Side-chain substitutions in a nanobody directed at an archaeal Cgi121-like subunit

The target is an archaeal Cgi121-like subunit of the KEOPS complex, or possibly one domain of it: MRLLFGRPIPGIVNAIKNLRSKGYLIQALDAAMVVSERHVFYAAEKAIAAFQEGRNVAKDLGIEILRYASGQRQIEKALSLGVSDAAERVALLIVDDLEDDEVRRITGMLIEPDDLGIRFDAERVRRFYDISDAEIEAAGEDRIPDLVLERVALVDAYR

The starting binder is a nanobody (VHH) of 124 residues: EVQLLESGGGEVQPGGSLRLSCAASGFTTRDYHMSWYRQAPGKQREWVSIIFQRGPILYAESVKGRFTISRDNAKNTLYLQMSSLRAEDTAVYYCARLTPNSLNFTSLRGVAYWGQGTLVTVKP

The site spans helix, strand and loop. It includes the target segment from Arg20 to Ile26, a helix bearing Ile48, Phe51, Gln52 and Glu53, the stretch from Lys59 to Gly62, and a loop around Val95 and Asp96. In the starting complex, the binder's CDR1 meets target Gly23, CDR2 covers target Tyr24 and Leu25, and CDR3 reaches target Phe51 and Leu61, while framework Trp47 rests on target Gln52.

Residues are numbered sequentially along each chain, without an antibody numbering scheme. All structures and effects on binding described here are computed predictions, and none is a laboratory measurement. Each variant is built on the current lead, the best design up to that point, and compared with it.

When Phe52Leu is modeled in CDR2, the complex is strongly destabilized. Binder Phe52 lies against target Leu25, whereas the leucine variant cannot be placed on the target with confidence. Leucine is still hydrophobic, so the size or flat face of the ring probably matters here. The starting design remains the lead.

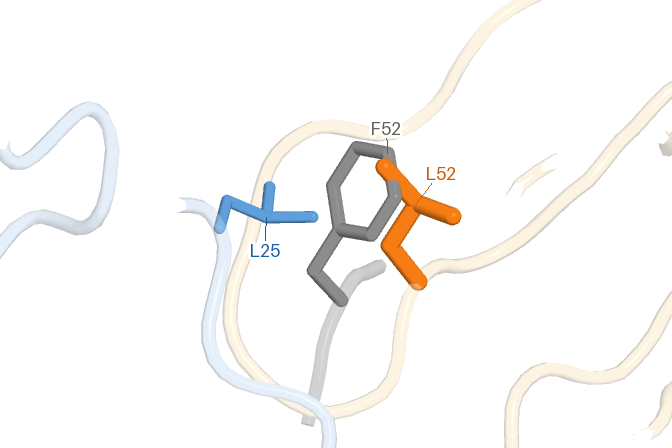
Phe52Leu beside target Leu25, with the old side chain in gray, the new one in orange and the target in blue. Dashes in these pictures mark polar contacts in a single prediction; only those that persist from model to model count as bonds in the text.

Under Arg54Lys/Gly55Ala, also in CDR2, the predicted affinity falls steeply. Binder Arg54 hydrogen-bonds to the backbone of target Lys22, lies against target Tyr24, Asp96 and Leu98, and shares a main-chain hydrogen bond with target Asp97, which binder Gly55 only grazes. The variant has no reliable binding geometry. Lysine keeps the charge but lacks the planar guanidinium group, and alanine restricts the backbone more than glycine does. Either change could be responsible, and neither is kept.

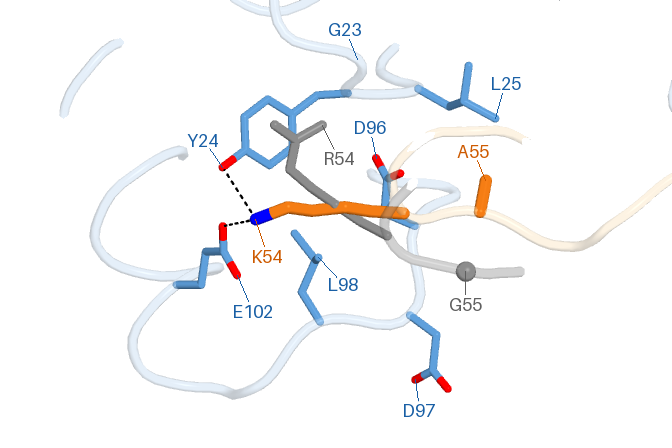
Arg54Lys/Gly55Ala with target residues including Tyr24, Asp96, Asp97 and Leu98.

Asn101Gly in CDR3 likely makes a better binder than the current lead, according to the prediction. Both residues make only glancing contact with target Arg20 and Ser21, and the main-chain bond between binder Arg54 and target Asp97 is lost, so the contacts do not explain the gain. Glycine may let the loop adopt a less strained conformation. The substitution is carried forward.

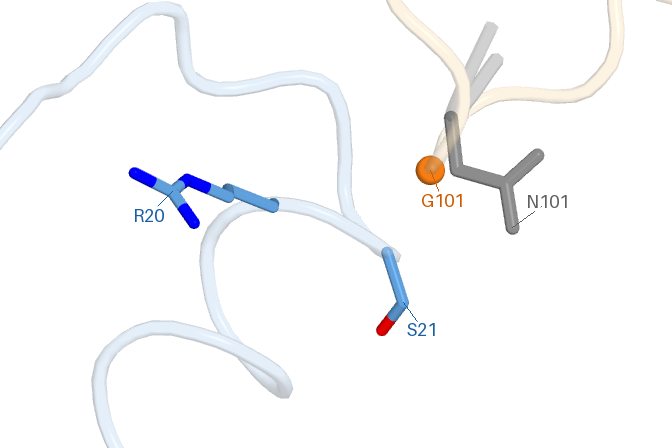
Asn101Gly beside target Arg20 and Ser21.

For Leu58Lys in CDR2, the computed affinity is sharply down. In the lead, binder Leu58 sits against Ile48 and Gln52 on the target helix; with lysine, no dependable complex emerges. A plausible reason is the cost of drawing a charged amino group out of water and toward a hydrocarbon side chain. Leucine stays.

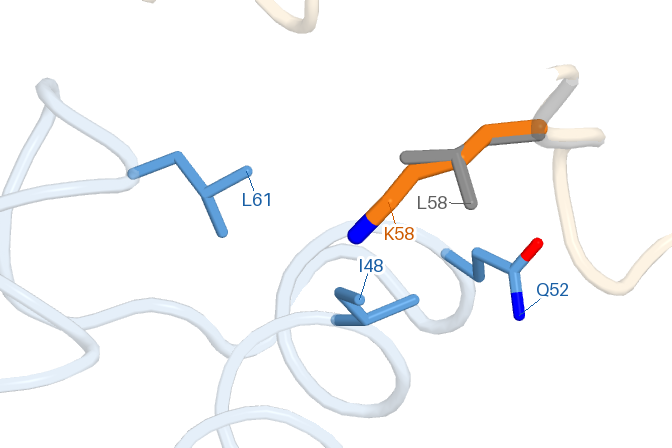
Leu58Lys laid onto the earlier design's pose, with target Ile48, Gln52 and Leu61.

Gly55Ser is expected to weaken binding greatly. Binder Gly55 merely brushes target Asp97, yet replacing it leaves the nanobody's placement uncertain. So slight a contact hardly accounts for the loss, and the CDR2 turn may instead need the backbone angles or small volume of glycine. That reading also fits the earlier pair containing Gly55Ala. Glycine is retained.

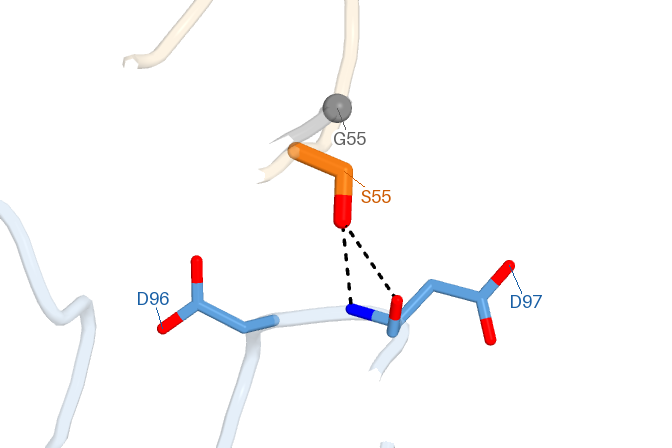
Gly55Ser near target Asp96 and Asp97.

Applied to the current lead, His33Thr in CDR1 strongly disfavors predicted binding. Binder His33 rests on target Gly23, where the absence of a side chain allows a close approach to the backbone. The threonine variant yields no trustworthy arrangement, perhaps because a short, branched side chain cannot cover that surface. The lead is unchanged.

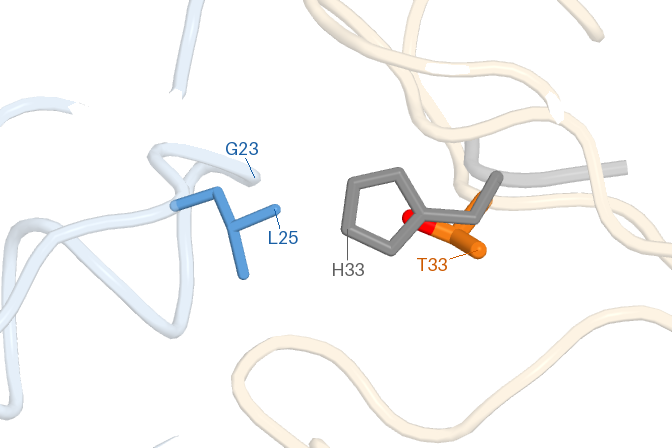
His33Thr with target Gly23 and Leu25.

When Tyr59Thr is modeled in CDR2, the stability of the complex is essentially unaffected. Binder residue 59 hydrogen-bonds to target Gln52 through its backbone in both designs, which probably explains why the ring is dispensable. A new bond from binder Gln53 to the backbone of target Lys22 brings no evident advantage, and the lead keeps tyrosine.

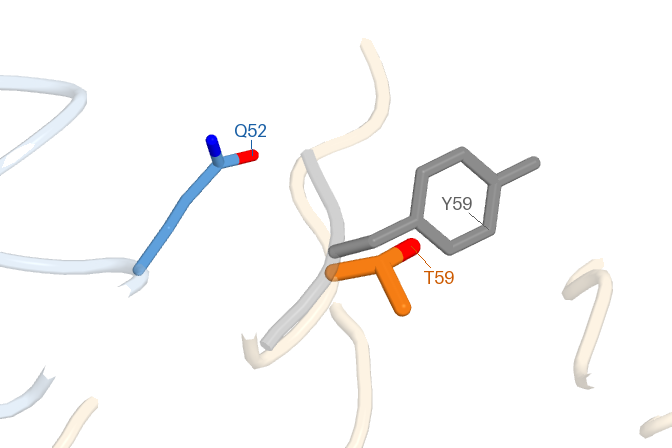
Tyr59Thr beside target Gln52.

Under Arg109Ser in CDR3, the predicted affinity scarcely moves. Binder Arg109 places a positive charge near target Lys59, while serine makes no persistent contact with the target. Removing the like charge appears to be worth little by itself, possibly because water screens the repulsion. The substitution is not adopted.

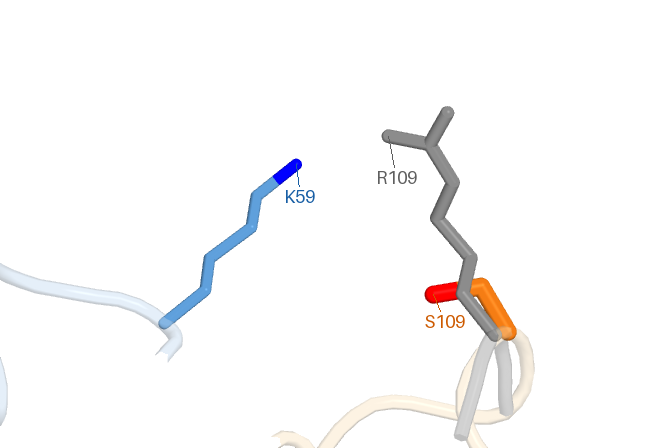
Arg109Ser near target Lys59.

With Pro56Ile in CDR2, the nanobody is predicted to be a far better binder than the current lead. Proline touches target Leu25 and Asp96, whereas isoleucine lies against target Leu25 and Val95, two aliphatic partners well suited to it. Nearby, binder Gln53 gains a hydrogen bond to the backbone of target Lys22 and a contact with target Gly23, while binder Arg54 parts from target Leu98. Since the same Gln53 bond appears with Tyr59Thr to no benefit, improved hydrophobic packing is the likelier cause, perhaps helped by release of proline's backbone constraint. This variant becomes the lead.

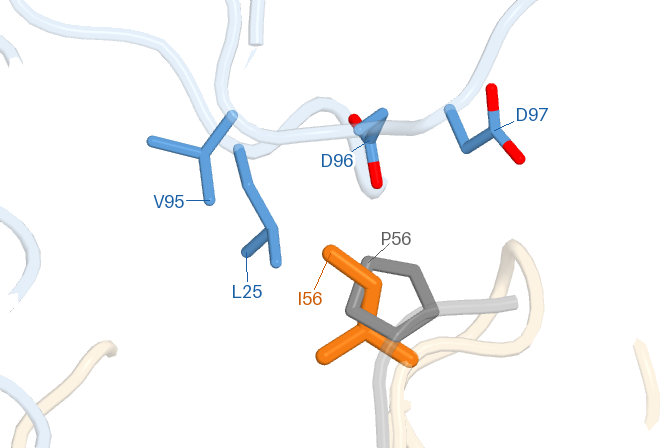
Pro56Ile with target Leu25, Val95, Asp96 and Asp97.

For Leu108Val/Arg109Glu in CDR3, the computed affinity is up. Binder residue 108 has no lasting target contact in either form. At binder position 109, an opposite charge replaces the like charge near target Lys59, although the glutamate only skims it. Binder Leu103 also gains contact with target Arg20. Electrostatic attraction would fit the neutral result for serine, which only removes repulsion, but neither substitution is tested alone and the credit cannot be divided. Both are carried forward.

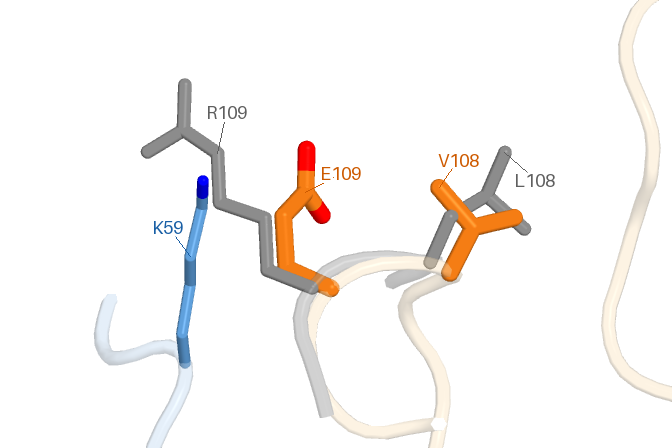
Leu108Val/Arg109Glu near target Lys59.

The expectation for Thr106Val in CDR3 is weaker binding. Threonine and valine have similar shapes and both lie against target Phe51, but the variant loses the contact between binder Leu103 and target Arg20. The hydroxyl may help to hold the loop in position, though the local packing offers no direct explanation. Threonine stays.

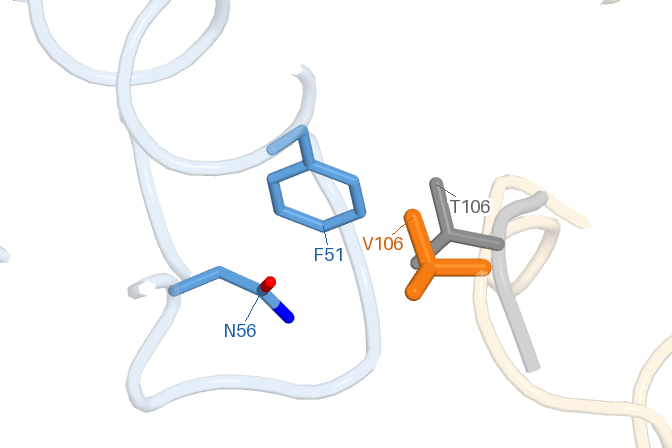
Thr106Val with target Phe51 and Asn56.

Applied to the current lead, His33Ser/Pro100Gln heavily disfavors binding in the model. In CDR1, serine gives up the histidine's contact with target Gly23. In CDR3, glutamine settles against target Ser21 and hydrogen-bonds to its backbone, where proline hardly reaches it. Binder Gln53 and Arg54 gain hydrogen bonds to the target's Gly23 backbone and Tyr24, respectively, but a main-chain bond that the lead now has between binder Gly101 and target Arg20 disappears. The added bonds evidently do not compensate. Loss of the histidine would be consistent with His33Thr, although loss of proline's rigidity may also contribute. Neither substitution is kept.

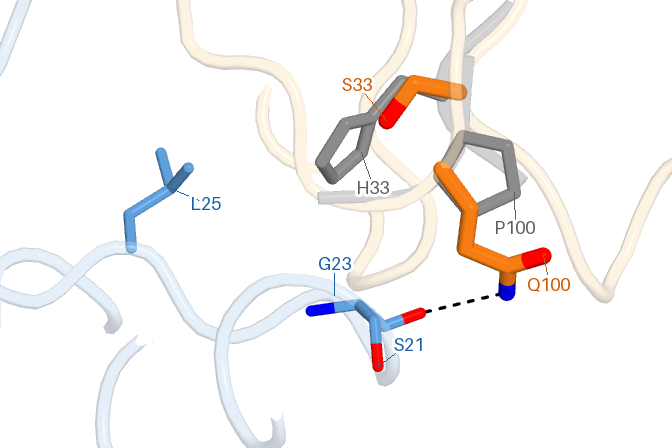
His33Ser/Pro100Gln with target Ser21, Gly23 and Leu25.

When His33Phe is modeled, the complex is greatly destabilized. Phenylalanine keeps the contact with target Gly23 and adds one with target Arg20, and binder Ile56 now touches target Asp96. However, the hydrogen bonds from binder Gln53 and Gly101 to the target backbone at Lys22 and Arg20 are lost. The larger, nonpolar ring may displace the neighboring loops. Together with the threonine and serine variants, this suggests a need for histidine's particular size and polarity, and the lead retains it.

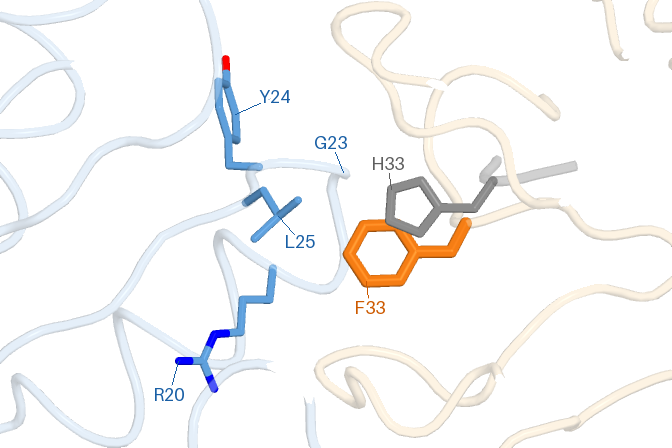
His33Phe with target Arg20, Gly23, Tyr24 and Leu25.

Under Phe52Tyr, the predicted affinity drops a long way. Either ring lies against target Leu25, so the contacts leave the loss unexplained. The added hydroxyl may be crowded, or buried without a partner. With leucine also faring badly, the position seems to call for an unsubstituted aromatic ring, and phenylalanine remains.

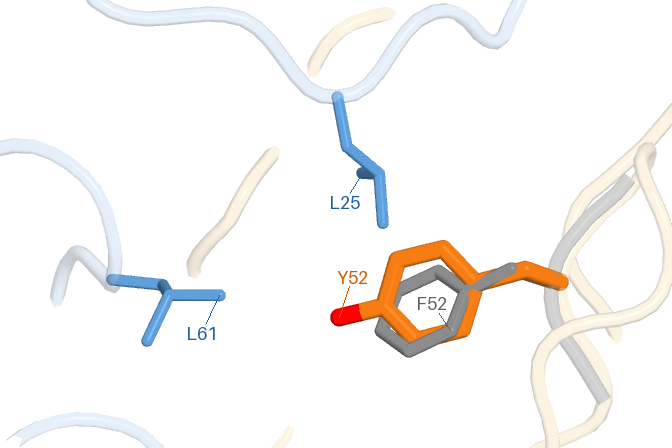
Phe52Tyr with target Leu25 and Leu61.

Phe52Tyr/Leu103Asn gives what is predicted to be a much poorer binder than the current lead. Tyrosine again meets target Leu25. In CDR3, asparagine preserves leucine's packing and main-chain bond with target Leu61 but loses the contact with target Arg20. Binder Gln53 and Phe105 separate from target Gly23 and Leu61, respectively, and binder Gly101 loses its bond to target Arg20, while binder Arg54 gains bonds to the target's Gly23 backbone and Tyr24. Because Phe52Tyr alone causes a large predicted loss, the effect of asparagine cannot be read from this pair. Both are set aside.

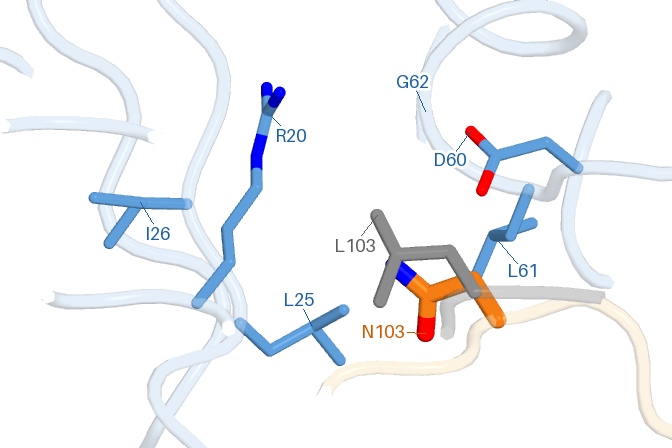
Leu103Asn with target residues including Arg20, Leu25, Asp60 and Leu61.

For Leu103Glu, the computed affinity is about level. Glutamate keeps the packing and main-chain bond with target Leu61 and replaces leucine's contact with target Arg20 by a salt bridge. It also touches target Asp60 and hydrogen-bonds to the backbone of target Gly62, while binder Phe105 loses contact with target Leu61. The new polar interactions may just repay that loss and the cost of desolvating a carboxylate. The lead keeps leucine.

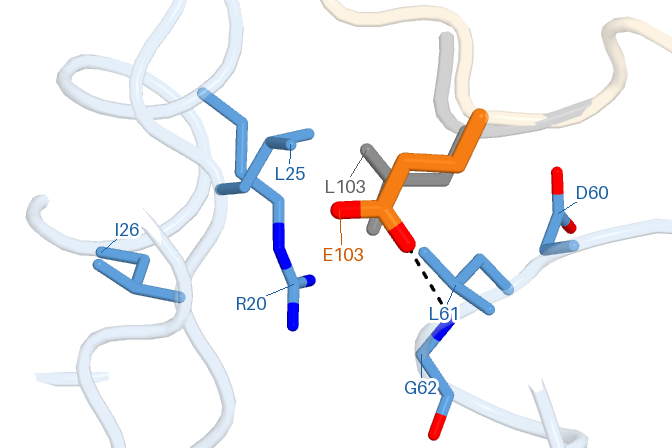
Leu103Glu with target residues including Arg20, Asp60, Leu61 and Gly62.

The best design overall carries Pro56Ile/Asn101Gly/Leu108Val/Arg109Glu. It is predicted to bind far better than the starting nanobody, and its interface is modeled with confidence.

Its sequence is: EVQLLESGGGEVQPGGSLRLSCAASGFTTRDYHMSWYRQAPGKQREWVSIIFQRGIILYAESVKGRFTISRDNAKNTLYLQMSSLRAEDTAVYYCARLTPGSLNFTSVEGVAYWGQGTLVTVKP

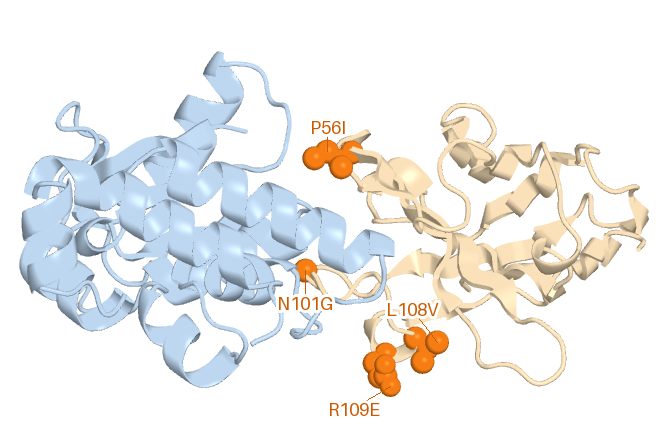
The whole final complex, with the target in pale blue, the binder in pale orange and the side chains that differ from the start as orange spheres.

Against this target, the predictions favor a closely fitted hydrophobic surface in CDR2: binder Phe52 on target Leu25, binder Ile56 on target Leu25 and Val95, and binder Leu58 on target Ile48 and Gln52. They also favor binder His33 over target Gly23, and glycine at binder positions 55 and 101. Binder Gln53 and Arg54 both hydrogen-bond to the backbone of target Lys22, and in the final complex the arginine forms a salt bridge with target Glu102. It is prudent to keep both, although neither is varied alone.

In CDR3, the predictions prefer threonine to valine at position 106, which joins binder Phe105 on target Phe51, and they favor Val108 together with Glu109, the latter near target Lys59. There is some latitude at binder positions 59 and 103, both of which bond through the main chain: the first accepts tyrosine or threonine, the second leucine or glutamate. The binder changes to avoid, by these predictions, are leucine or tyrosine at 52, a side chain at 55, lysine at 58, and either a small hydroxyl-bearing residue or phenylalanine at 33. Additional hydrogen bonds do not in themselves improve predicted binding when they come at the expense of the existing fit.